# Designing a minibinder against a YbjN domain-containing protein

The starting design is a 93-residue helical minibinder that rests mainly its first and fourth helices against the target, a YbjN domain-containing protein.

Target: MPDAEAGSDALGPFEAPEPADPDTSRLLRDFVGRSGYEAGSSGHGWRILVPMRLDRRQAVYFGQAGTDTEGRPIVSLVSVCGPASDRDARVLLKLNARSVDGHFAIKVLRGEEYFVVIRNLTADSLANLDAGGLVRRIAESADCLEDRLSRGLDLY

Starting design: SEEEAIRRARRYAKLGSDAFVGGDDEEAERQENELEEVLQRLFGSGSAAELVERIRRLLASSAGLSPSRRALLAAALFAALNLRVVRRWLARQ

This is the structural model for those sequences.
Amino acid sequence: MPDAEAGSDALGPFEAPEPADPDTSRLLRDFVGRSGYEAGSSGHGWRILVPMRLDRRQAVYFGQAGTDTEGRPIVSLVSVCGPASDRDARVLLKLNARSVDGHFAIKVLRGEEYFVVIRNLTADSLANLDAGGLVRRIAESADCLEDRLSRGLDLY
Amino acid sequence: SEEEAIRRARRYAKLGSDAFVGGDDEEAERQENELEEVLQRLFGSGSAAELVERIRRLLASSAGLSPSRRALLAAALFAALNLRVVRRWLARQ
């Protein structure tokens, strides 16, 4: 009976109960259009599908993720890498030190821990970004995580 | 070959994970059934948790592994972790 929060995470990163305000929703929609990728609604945000090699597609979830300490709307790009493991967390922290477009993190999705690539931005910064380039780099980073780790990149 | 089987297992694991996160439980289960069959053929019968432990032991105990063999076992471990996650969730439903 104590798993109510597990149910709230059941359907991807942006199954939040409240939608983005109208101005933020417009900024999200404009960003998705500028990205040039196929996309559709997902909860209160967007699911963007980025083509990878060999007919694979990597999803990037995009939506409002709260506000900063000054009340500005924060938006997130999130792409799922795979189940989290304790072995890899230190390596991911080292990789984050050189990250430009997003960082690795753990999110709980449907009651299970996953590594994700995430980029958080103020909503008003979206207009000045290369939407297609950023979305593609987030997707590529998430798609390649397991290959990087399986090659034995032991930074410790 | 074993290499091709492990590459297939990784593909099944990714498709299953994407379906699971996206809420498509039937598709997730279909992909995880294929994944389980491949991993059991490669590493012996057992639960997802037993497969994970077996592969971890292979990685830990084998100082003489070539880099390519180590990478293949790491990919198999990734796939087995995906299987365990989805099987654990399905068992609670």

On helix 1, R10 forms a salt bridge with target E146, K14 hydrogen-bonds to target Q58, and F20 and V21 cover a patch around target Y114. On helix 4, F78 lies against target E146 and N82 against target P83. Binder D25 and R88 pair with target R110 and E112, respectively.

All structures and outcomes here are computed predictions, untested by experiment.

## Step 1: D18G and A71V

Predicted binding shows a large loss relative to the starting design. Binder D18 has no lasting contact and A71 only grazes target S150, yet the variant cannot be placed reliably. Glycine may destabilize helix 1, or valine may crowd the interface.

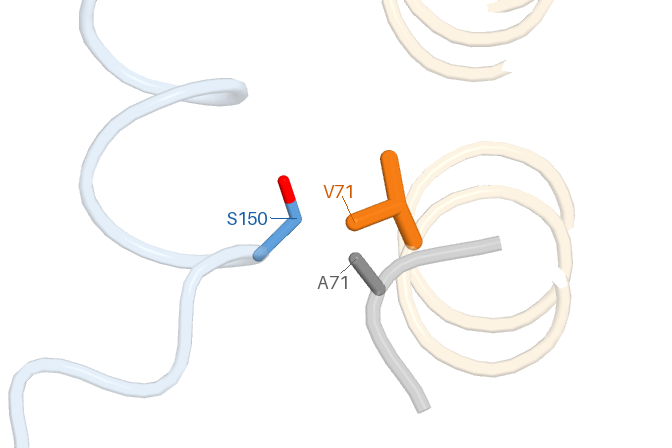
A71V overlaid on the earlier pose near target S150, with the old side chain gray, the new one orange and the target blue. These views use one predicted model apiece and draw its polar contacts as dashes; the description keeps to bonds found in a majority of the models.

## Step 2: R10N, V21S and W89E

These substitutions sharply reduce predicted affinity, leaving no convincing binding mode. Binder W89 has no steady partner, so the likelier causes are losing the charge that meets target E146 and the nonpolar group against target V80, L109 and Y114.

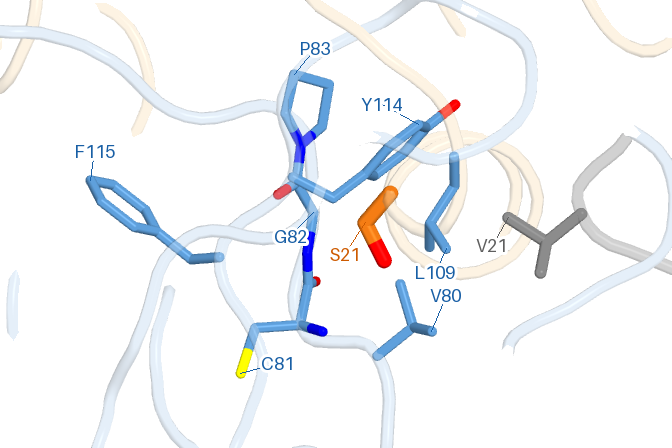
V21S overlaid on the earlier pose near target V80, L109 and Y114.

## Step 3: A74H

With A74H in place, modelled binding is much stronger, and the variant becomes the current lead. Alanine makes no steady contact, whereas histidine reaches target G152. Binder A75 gains a backbone hydrogen bond with target S150, and F78 now meets target P83 and S150, suggesting that helix 4 seats better.

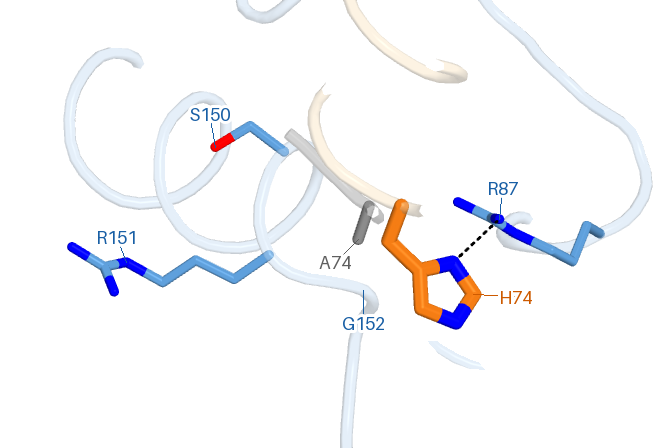
A74H beside target S150, R151 and G152.

## Step 4: S17K and H74K

Against the current lead, the predicted advantage goes to the variant, and both mutations carry forward. Where serine only brushes target Y114, K17 lies along target V80 and Y114, hydrogen-bonds to the V80 backbone and pairs with target E146. Binder K74 keeps the contact with target G152 and adds a salt bridge to target D154, despite the positive target R87 nearby. Both lysines reach acidic partners, so either could supply the gain.

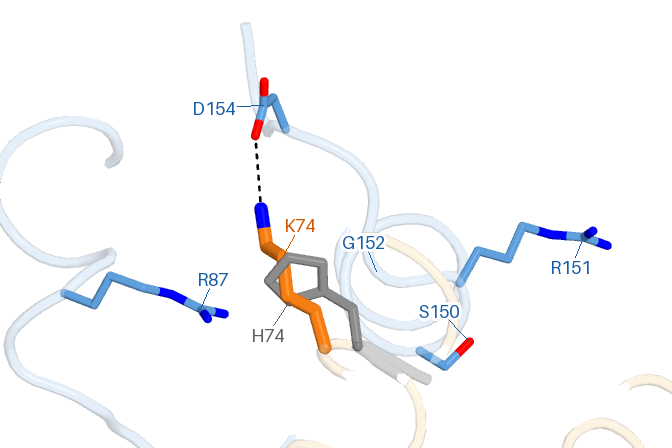
H74K among target R87, G152 and D154.

## Step 5: F78W

Computed binding is on a par with the current lead, which keeps F78. Both rings rest on target L149 and S150, with tryptophan trading target P83 for E146. Contacts gained and lost elsewhere may balance out.

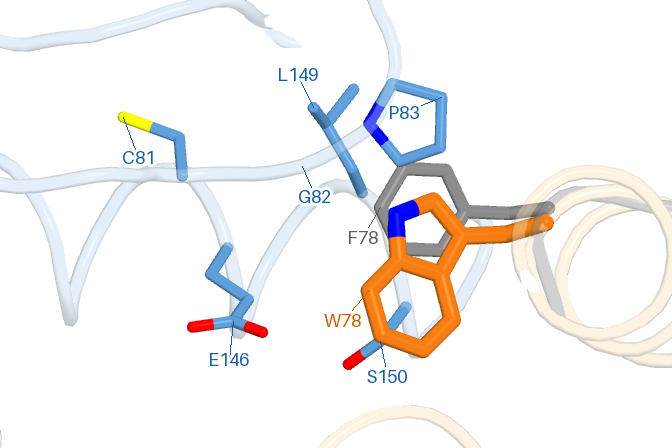
F78W near target P83, E146, L149 and S150.

## Step 6: R10W and G23W

This pair greatly lowers expected affinity, and no reliable complex emerges. In the lead, R10 pairs with target D147 and hydrogen-bonds to target S150, while G23 sits in a loop, just touching target R110. Tryptophan removes a charge at one site and adds bulk at the other; either may hurt.

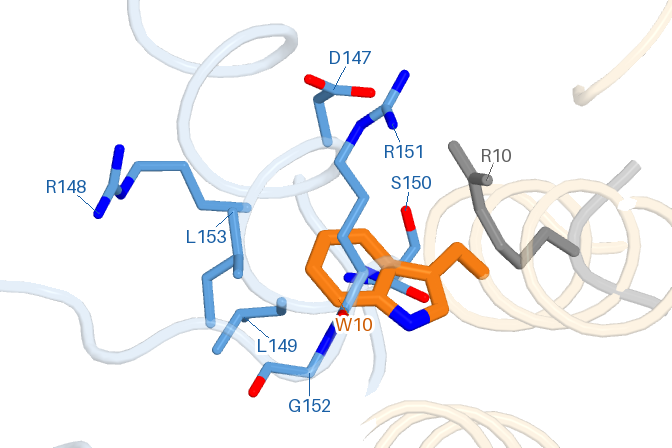
R10W overlaid on the earlier pose near target D147, S150 and R151.

## Step 7: G23M

With G23M alone, predicted binding is far weaker, again without a trustworthy placement. Since glycine contributes little direct contact, the binder's loop probably needs its small size or backbone freedom.

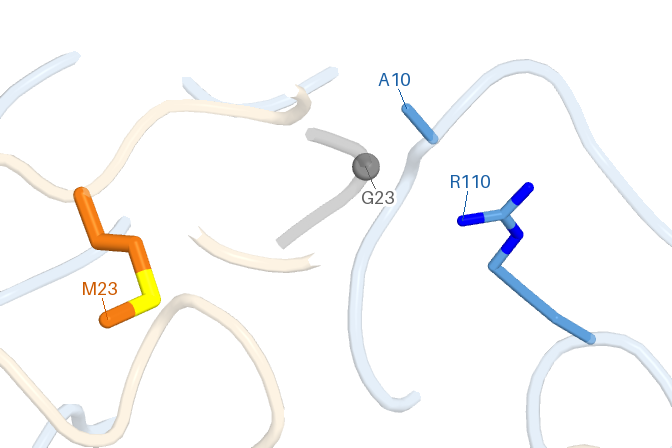
G23M overlaid on the earlier pose near target A10 and R110.

## Step 8: K14Y and K17V

The modelled comparison strongly favors the current lead. Binder Y14 reaches target R56 and the R57 backbone, and V17 still touches target Y114. Neither can replace the lysine salt bridges to target E146, a plausible reason for the loss.

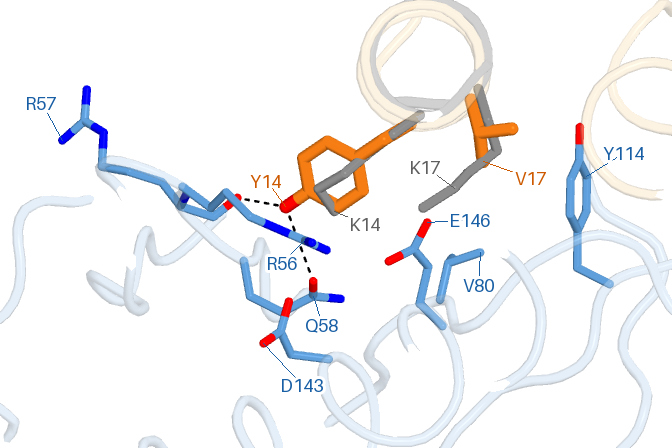
K14Y and K17V near target R56, Y114 and E146.

## Step 9: K14H, A75F and L81K

The predicted result is a loss in binding. Binder H14 hydrogen-bonds to target R56, R57 and E146 but gives up the salt bridge. At binder position 75, contact moves from target R151 to S150, and K81 largely loses leucine's hold on target P83. The effects cannot be separated.

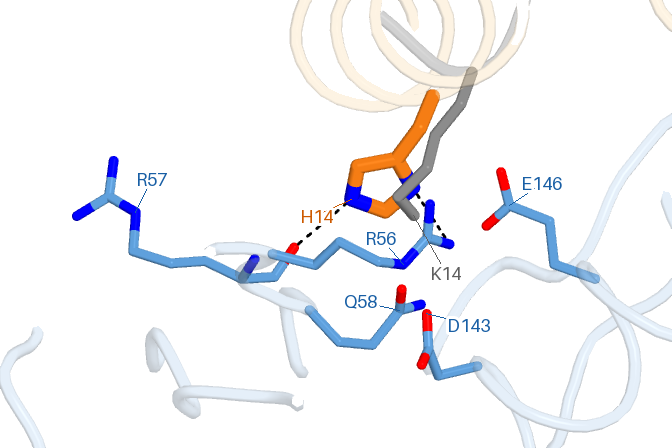
K14H near target R56, R57 and E146.

## Step 10: E50A and L81R

These substitutions are about neutral for predicted affinity and are not kept. Binder position 50 has no steady target partner either way, and R81 rests on target P83 as leucine does, presumably through its aliphatic stem.

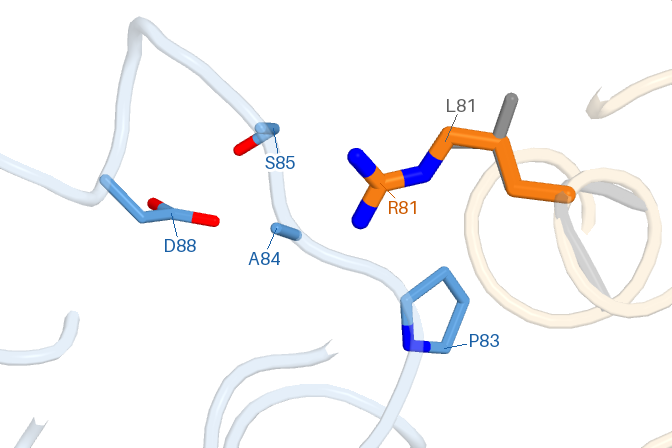
L81R beside target P83, A84 and S85.

## Step 11: G22F, F78N and R88K

With these mutations, expected binding is far weaker and the binder's placement is uncertain. Binder G22 skims target A10, R47 and Y61, where a ring may not fit. N78 lacks the aromatic surface that covers target P83, L149 and S150, and K88 may pair less well than arginine with target E112.

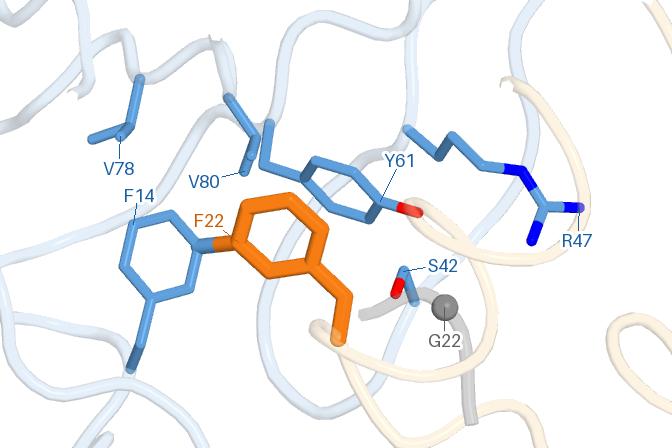
G22F near target R47, Y61 and V80.

## Step 12: R10Y and N82Q

The current lead holds a large predicted advantage. Binder Q82 preserves contact with target P83, but Y10 merely leans on target S150, without the salt bridge to target D147. Binder K74 and A75 also lose their partners, so the disturbance appears to spread.

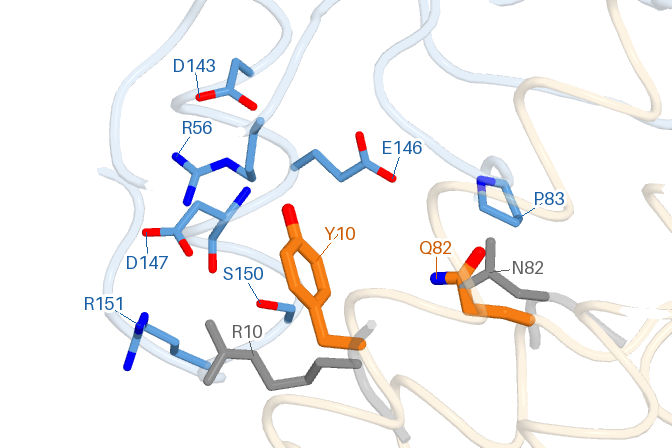
R10Y and N82Q with target P83, D147 and S150.

## Step 13: R10Q

Computed binding falls below that of the current lead. Glutamine hydrogen-bonds to the backbone of target S150 but cannot form a salt bridge with target D147, and binder K17 lets go of target V80. Polarity alone seems not to replace arginine's charge and reach.

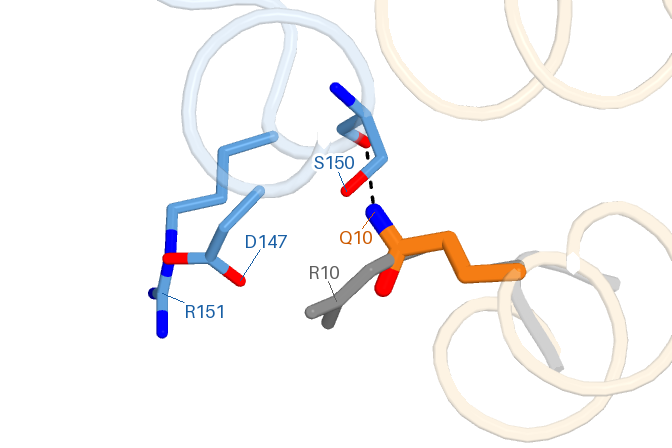
R10Q beside target D147, S150 and R151.

## Step 14: F20Y

The F20Y substitution leaves modelled affinity about unchanged, so F20 stays. Tyrosine adds a hydrogen bond to the backbone of target R110 but loses contact with target Y114, apparently an even trade.

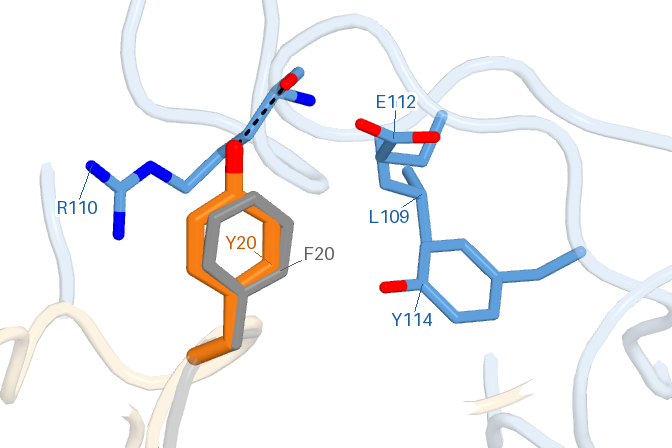
F20Y among target R110, E112 and Y114.

## Step 15: K14N

With K14N in place, predicted binding is far weaker. Asparagine hydrogen-bonds to target E146, but the salt bridge and the bond to target Q58 disappear. This single change suggests, in line with steps 8 and 9, that binder position 14 needs a long, positive side chain.

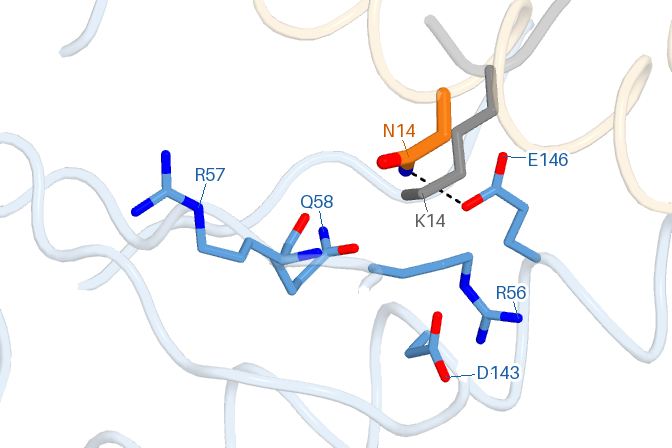
K14N near target Q58, D143 and E146.

## Step 16: F78I and L81F

The computed advantage goes to the current lead. Binder I78 keeps target S150 but loses target P83 and L149, while F81 scarcely reaches that proline. Binder K74 also parts from target D154. Shape seems to matter here beyond hydrophobicity.

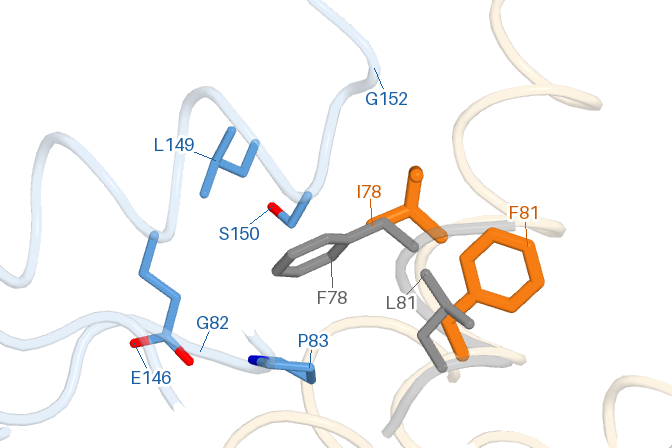
F78I and L81F near target P83, L149 and S150.

## Step 17: K17S, K74A and L81E

Predicted binding suffers a large loss. Removing the lysines eliminates their salt bridges to target E146 and D154, and binder E81 hardly meets target P83. The binder shifts, with R10 turning to target E146. This fits step 4, though the new glutamate may share the blame.

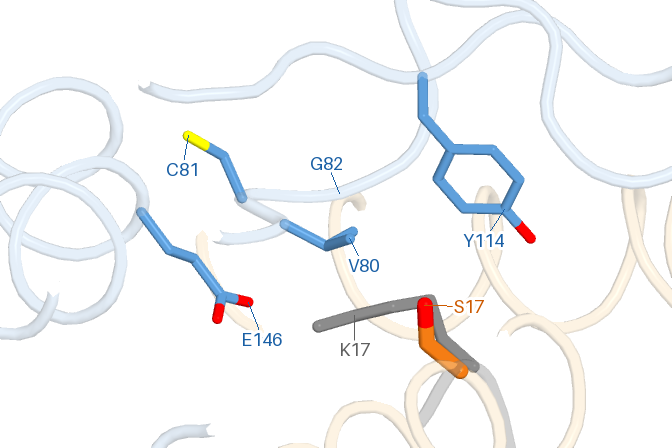
K17S near target V80, Y114 and E146.

## Step 18: L15K, D18E and L81R

These substitutions enhance predicted affinity, and all are kept. Binder R81 rests on target P83 and now hydrogen-bonds to the backbone of target P83 and A84. Elsewhere, K14 gains a salt bridge to target D143, and V85 meets target P83 and E112.

Binder K15 has no steady contact, and E18 sits near the like-charged target E146, so their contacts explain no benefit. Yet L81R gives no gain alongside E50A in step 10, so the credit belongs to the combination.

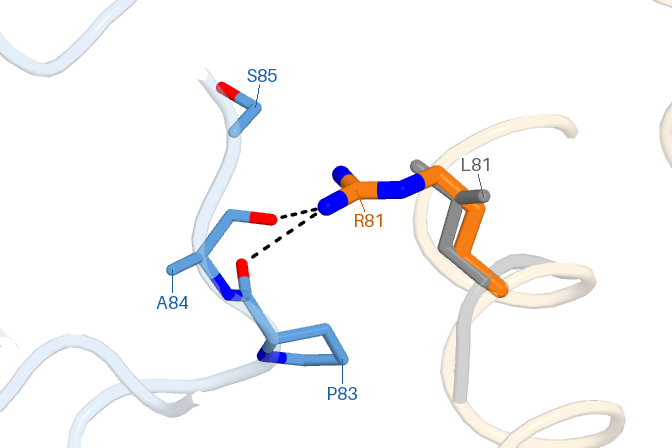
L81R alongside target P83, A84 and S85.

## The resulting design

The best design carries L15K, S17K, D18E, A74K and L81R. It is predicted to bind far better than the start, with a confidently modelled interface.

Final sequence: SEEEAIRRARRYAKKGKEAFVGGDDEEAERQENELEEVLQRLFGSGSAAELVERIRRLLASSAGLSPSRRALLKAALFAARNLRVVRRWLARQ

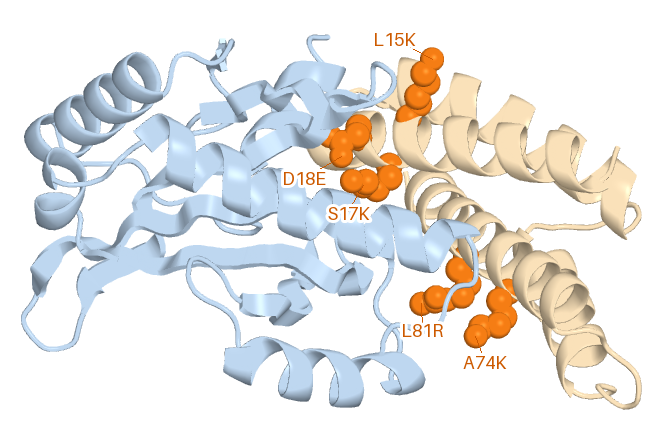
The final complex, with the target pale blue, the binder pale orange and side chains that differ from the start as orange spheres.

## What this target wants from a binder

The predictions favor long, positive side chains facing the target's acidic residues. On helix 1, K14 engages target D143 and E146, and K17 joins it at target E146. On helix 4, K74 pairs with target D154, and R88 and R92 with target E112. Single mutations support K14 and R10 most directly, although in the final complex R10 lies against target S150 and R151 without its earlier salt bridge.

They also favor well-fitted nonpolar surfaces. Binder position 20 accepts phenylalanine or tyrosine against target R110, and position 78 accepts phenylalanine or tryptophan against target L149 and S150. Binder V21 covers target V80. Position 74 benefits from reaching target G152, and position 81 suits leucine or arginine against target P83.

The predictions argue against neutral replacements at binder positions 10 and 14, and against bulk at G23. Enlarging binder G22, making V21 polar, shortening K17 or removing the ring at 78 also looks unfavorable, though that evidence comes only from combined mutations.